# Minibinder design review: a Rhodococcus EspG protein

The target is an ESAT-6 protein secretion system EspG family protein from Rhodococcus.

Target sequence: MTWNITPDRFLSLWTTAGSDEFPFPLRYRSTSMWEDEHDANLHAAHEWRRELADPRLEHAIRILHAGEIAVEVYGTAGNADIRVRGGAEGAFAVVARQHVSGDIQITPVQSDALPRAVVAQIPDAPRGREQARAASMRELTEPSGTTSVREQIGESEPRALRRLLLRDRSGAGSIRLLAPNAHGRFTTEADIGWFDVVDDGRYMFMPGADTRVLPATNDILRDELTRRIGRARARRRQDAPTPW

Starting binder: MSSLSKSELMKLFFKKMSDKYPGLKEIYKEIIDSDDDDDDDKEKIEVIFAIFMLSLPRLKYEFYKFIDDLDDN

Co-folded model of the target and the binder:
Amino acid sequence: MTWNITPDRFLSLWTTAGSDEFPFPLRYRSTSMWEDEHDANLHAAHEWRRELADPRLEHAIRILHAGEIAVEVYGTAGNADIRVRGGAEGAFAVVARQHVSGDIQITPVQSDALPRAVVAQIPDAPRGREQARAASMRELTEPSGTTSVREQIGESEPRALRRLLLRDRSGAGSIRLLAPNAHGRFTTEADIGWFDVVDDGRYMFMPGADTRVLPATNDILRDELTRRIGRARARRRQDAPTPW
Amino acid sequence: MSSLSKSELMKLFFKKMSDKYPGLKEIYKEIIDSDDDDDDDKEKIEVIFAIFMLSLPRLKYEFYKFIDDLDDN
Repeated sequence: MTWNITPDRFLSLWTTAGSDEFPFPLRYRSTSMWEDEHDANLHAAHEWRRELADPRLEHAIRILHAGEIAVEVYGTAGNADIRVRGGAEGAFAVVARQHVSGDIQITPVQSDALPRAVVAQIPDAPRGREQARAASMRELTEPSGTTSVREQIGESEPRALRRLLLRDRSGAGSIRLLAPNAHGRFTTEADIGWFDVVDDGRYMFMPGADTRVLPATNDILRDELTRRIGRARARRRQDAPTPW
Repeated sequence: MSSLSKSELMKLFFKKMSDKYPGLKEIYKEIIDSDDDDDDDKEKIEVIFAIFMLSLPRLKYEFYKFIDDLDDN
């Protein structure tokens, strides 16, 4: 089952769940230039919501709002803008994809399918041709003239990664995994990026103490997001009070 | 100012972001003293920019707003 709703209808559902701001990366865009027309549109969305007798949609919104896991996907791929918000709670998950029209498609899935459902919103691209590389920020920003070129045997790993990061792109984006802290506020658990290099392919980008980049398909992005969700869930179990 | 260089634009953006997000002040400090005429310093700024645009989806969103604001003036 899938719902397709306007931004005003989503906002009505979202504020009822406890927040007056659209969840990043979804974007509210009013189509009205006049405040009284805007107010009428919101009133109509509230009337629609109150007349809606679909507890499944309301449950999906609560999972997006306050689930044990949230996912943000923002970027471009295949000439498409990507604005996706995911959430999971227990055995249930939800993916919300915003289209260029502003309308939001909401799809409930099983929790273990969340990585696949989120990554499916990113158009496919060929796997990049450069090998996996890692370097620290200091290594990536080191001046090129510190050592004679003739004294180097081949291009260093940081230099090769630097060159790749500076190539022209046909798309790029980020996947952010969030989980609530002890106070219930979402904080970042992990970041995974992608970038598509012109006349090459897609790479996965993983920030950290080192910047790590490897050629990737959507399957590799999905597998990494799956691992990161697993780690986040393990940390939450580890932080739970012991029964004794 | 119809023609900012790429590195000047990136510096201006990071300046604006460091005022808005105090956690970015370290990044701005690293790039403010860069020489815009030095090819190595230009590449340093571009690498830092690329890494942050890929790492932080909200910063990418802020950059597009920043560009839009410049065009509106």

All structures and binding outcomes described here are computed, and none is measured.

## 1. R58M

Predicted affinity for the target falls after R58M. In helix 4 of the binder, R58 rests against target F24 and forms a salt bridge with target E72. Methionine keeps the F24 contact but has no charge to offer the glutamate, which probably explains the loss. The starting design remains the parent.

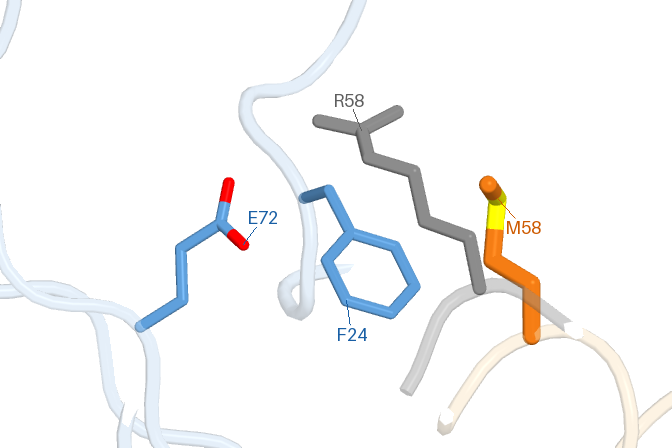
R58M beside target F24 and E72, with the old side chain gray, the new one orange and target residues blue. Dashes in these pictures mark polar contacts in a single prediction; the discussion ignores those that don't recur across predictions.

## 2. E43I and I51L

The binder with E43I and I51L, both in helix 3, is a weaker predicted hit than the parent. I43 still touches target R162 but gives up the salt bridge to it and the contact with target L166. L51 keeps its hydrophobic partners, target M137, L165 and F205, and adds L140. The missing charge pair is a plausible cause, though neither edit is tested alone.

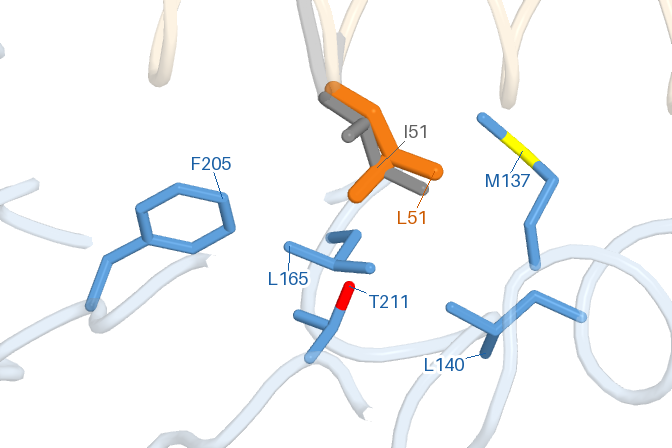
I51L among target M137, L140, L165 and F205.

## 3. A50Q and P57V

Of the parent and the variant with A50Q and P57V, the better predicted binder is the parent. Q50 gains a hydrogen bond to target R169, and V57 retains proline's contacts with target F24, Y74, S174 and R176. However, binder R58 loses its salt bridge to target E72. Proline's rigid ring may help position the start of helix 4.

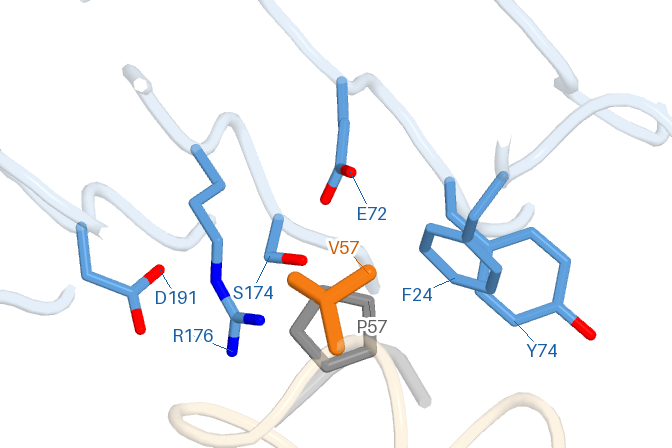
P57V near target F24, E72, Y74, S174 and R176.

## 4. I51D and L54Y

When it comes to I51D and L54Y, predicted binding gets far worse. The variant cannot be placed reliably, so its contacts are unknown. In the parent, both positions lean on target F205, with target M137 and F195 nearby. Burying a charge there is probably costly, and tyrosine may be too bulky.

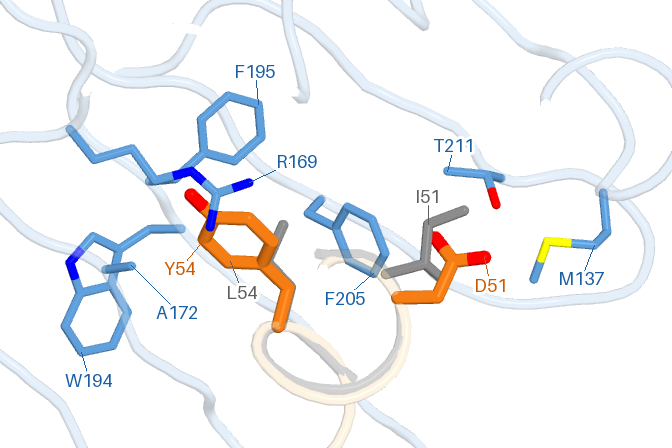
I51D and L54Y overlaid on the parent's pose, near target M137, R169, F195 and F205.

## 5. V47I and P57G

Following V47I and P57G, modelled binding is reduced. Binder position 47 keeps target R162 and trades L166 for T141. G57 only grazes target Y74 and S174, leaving the surface that proline covers mostly bare. Glycine also loosens the backbone, so both packing and rigidity may suffer.

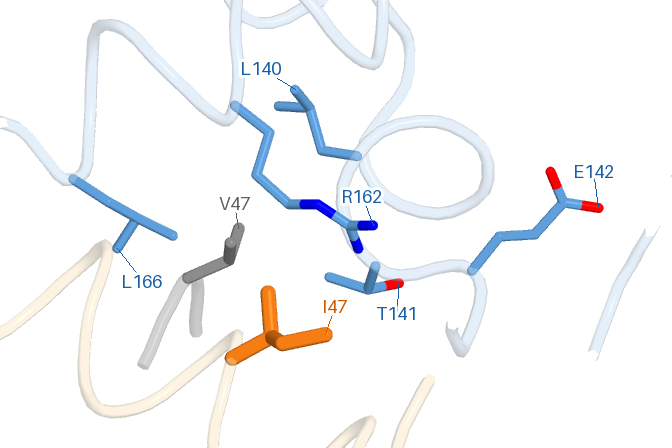
V47I among target L140, T141, R162 and L166.

## 6. F52L and L54F

Predicted affinity after F52L and L54F is about unchanged, and the parent stays. The binder shifts on the target: L52 settles against target M137 and F205, while F54 leaves target F195 and F205 for L166. Binder Y21 gains a hydrogen bond to target R176 as binder D40 loses one to target S144. Gains and losses appear to cancel.

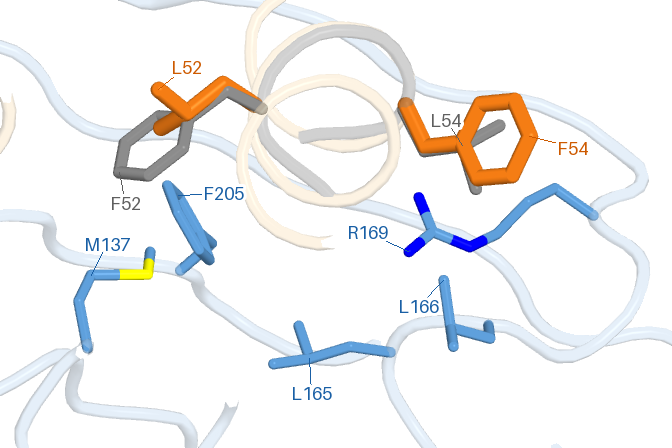
F52L and L54F near target M137, L166, R169 and F205, with the parent overlaid on the new pose.

## 7. I48L and S55T

With I48L and S55T, the binder is a weaker hit than the parent in the predictions. L48 still meets target T141, and T55 adds target F205 to serine's contact with P207. Elsewhere, binder D40 loses its hydrogen bond to target S144, and binder E43 and I51 lose target L166 and M137, respectively. Even conservative edits may disturb how helix 3 sits.

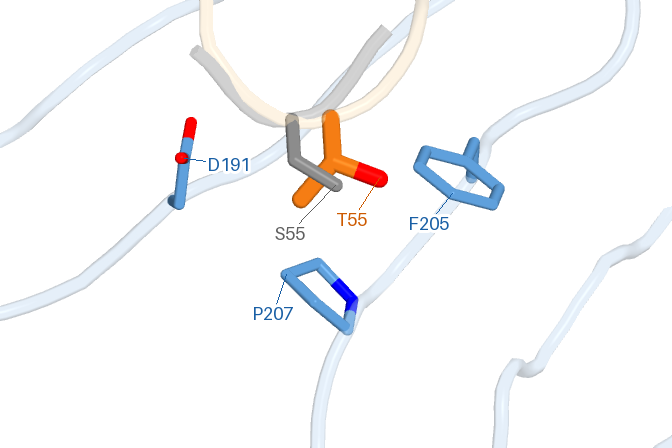
S55T beside target D191, F205 and P207.

## 8. P57G and Y64W

Between the parent and the variant with P57G and Y64W, the parent is expected to bind better. No trustworthy pose emerges to explain the result. The edits remove the well-packed proline and enlarge a helix 4 residue that only brushes target Y74 in the parent, and either could contribute.

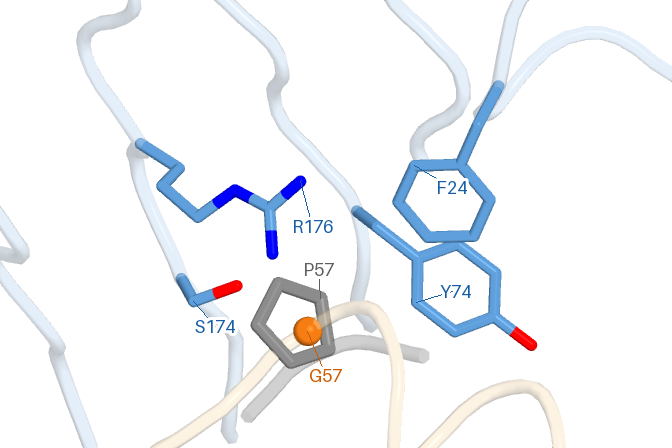
P57G with target F24, Y74, S174 and R176.

## 9. I51V and Y61N

With I51V and Y61N, predicted binding gets better. The smaller V51 stays hydrophobic and keeps target M137, but no longer reaches L165 or F205. N61 preserves tyrosine's contacts with target F24 and Y74 and adds a hydrogen bond to Y74. That bond may outweigh the lost packing, although the edits' contributions cannot be separated. Both carry forward into the new parent.

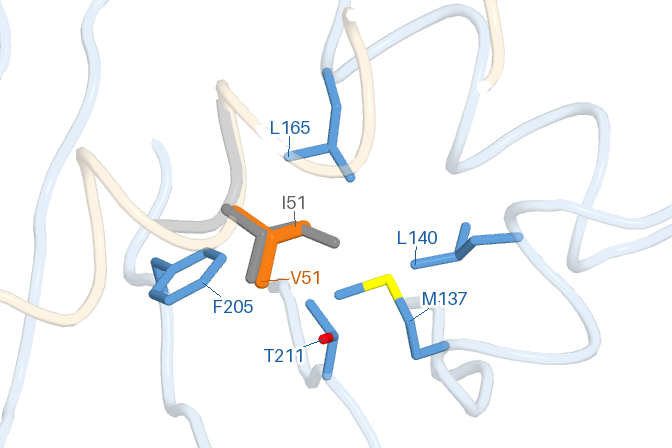
I51V among target M137, L140, L165 and F205.

## 10. M10R and P57G

Following M10R and P57G, computed binding is sharply reduced. Position 10, in binder helix 1, makes no consistent target contact as either residue, while G57 again gives up close packing on target F24, Y74, S174 and R176. The repeated losses with P57G point toward the proline, though an indirect effect of R10 remains possible.

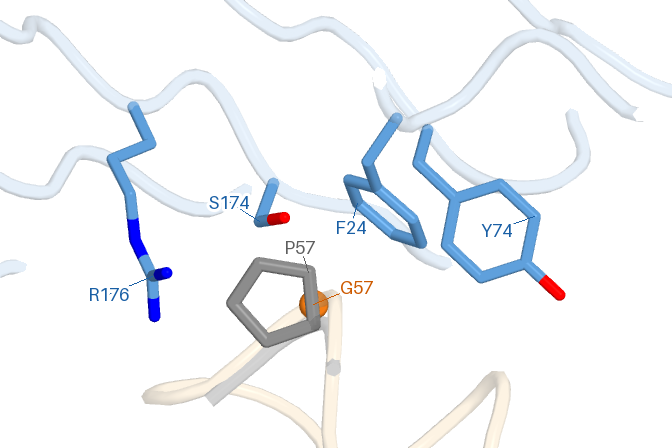
P57G facing target F24, Y74, S174 and R176.

## 11. L54Y and S55P

Predicted affinity drops steeply after L54Y and S55P, and the variant has no dependable pose. In the parent, L54 lies against target R169, F195 and F205, and S55 against target P207. Tyrosine may crowd this patch, and proline, lacking a backbone amide hydrogen, may distort the end of helix 3.

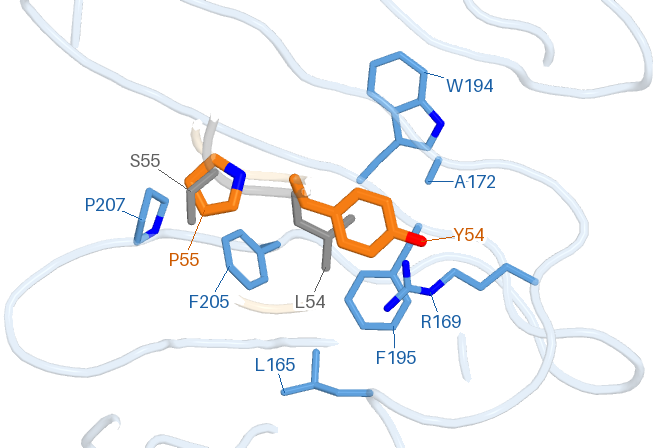
L54Y and S55P overlaid on the parent's pose, near target R169, F195, F205 and P207.

## 12. D40K

The binder with D40K is a weaker predicted hit than the parent. There, D40 in helix 3 hydrogen-bonds to the backbone of target S144 and, through its own backbone, to target R162. Lysine loses both bonds and merely skims target P143. A short acceptor probably suits this site better than a long, positive side chain near an arginine.

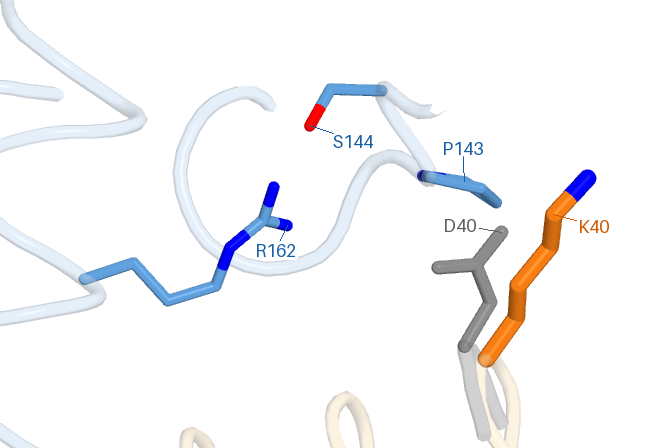
D40K beside target P143, S144 and R162.

## 13. K60M and Y64H

Of the parent and the variant with K60M and Y64H, the better predicted binder is the variant. Both edits lie in helix 4. M60 keeps target Y74 and extends to A172 and G173, a strand surface that plausibly suits an uncharged chain. H64 turns a glancing contact with target Y74 into packing and a hydrogen bond. Binder V51 also reaches target F205, and binder N61 bonds to target R83. Either edit could drive the gain, and both join the parent.

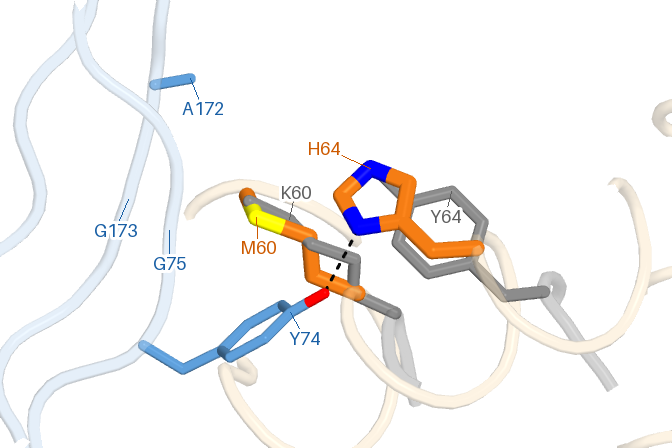
K60M and Y64H beside target Y74, G75, A172 and G173.

## 14. D40H and M60Y

As for D40H and M60Y, modelled binding gets much worse. H40 touches target P143 but loses aspartate's hydrogen bond to S144. Y60 keeps target Y74 but loses A172 and G173, perhaps because a rigid ring cannot follow the surface as methionine does. The damage may come from either site or both.

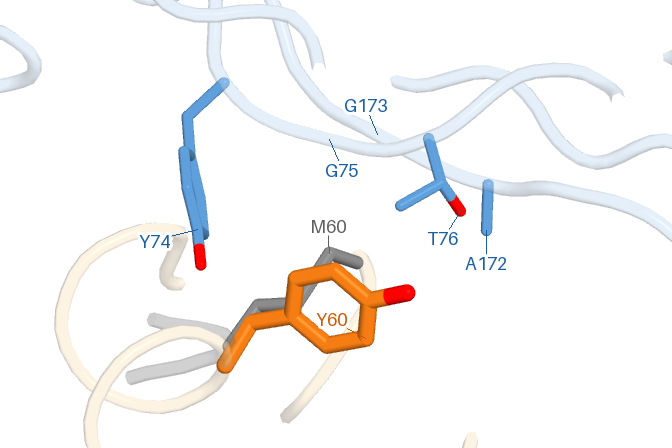
M60Y near target Y74, T76, A172 and G173.

## 15. L56D

Following L56D, predicted binding is enhanced. In the binder loop between helices 3 and 4, leucine hardly engages target S174 and R176. Aspartate sits against R176 and forms a salt bridge with it. This pairing likely explains the gain, even though binder R58 now lies near the same positive charge. The edit is kept.

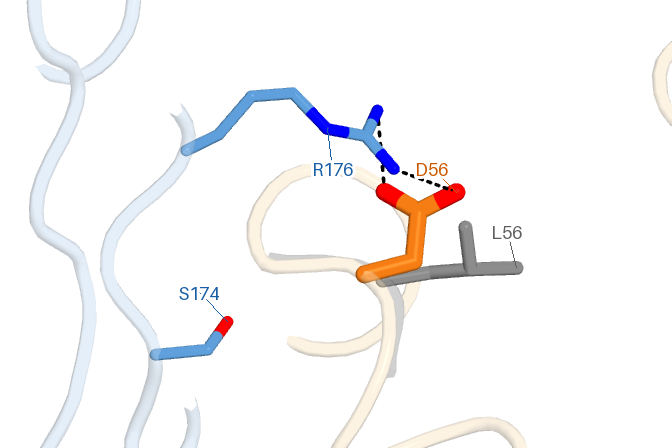
L56D beside target S174 and R176.

## The resulting design and what the target favors

The best design combines I51V, L56D, K60M, Y61N and Y64H. It is predicted to bind far better than the starting binder, with a confidently modelled interface.

Final binder: MSSLSKSELMKLFFKKMSDKYPGLKEIYKEIIDSDDDDDDDKEKIEVIFAVFMLSDPRLMNEFHKFIDDLDDN

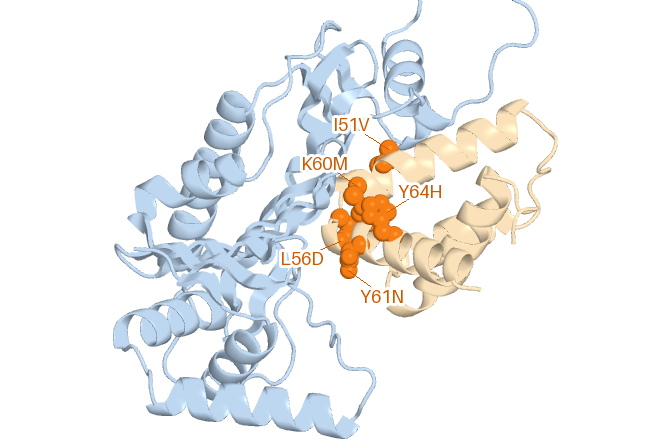
The final complex, with the target pale blue, the binder pale orange and the edited side chains as orange spheres.

Along binder helix 3, the predictions favor acidic residues followed by compact hydrophobic ones. D40 and E43 pair with target R162, and D40 also bonds to target S144. Binder K44 and I48 rest on target T141, while binder V47, V51 and L54 cover target L140, M137, F195 and F205. The small binder S55 fits against target P207.

In the binder's loop and helix 4, they favor complementary charges around a proline: D56 for target R176, P57 against target F24 and S174, and R58 for target E72. Around target Y74, they favor a flexible hydrophobic M60 and the hydrogen-bonding N61 and H64, although these, like V51, are supported only by paired edits.

The predictions argue most directly against removing the charge at binder position 58 or reversing it at 40. Paired edits also suggest avoiding replacement of P57, loss of the acid at 43, aspartate at 51, proline at 55, and tyrosine at 54 or 60.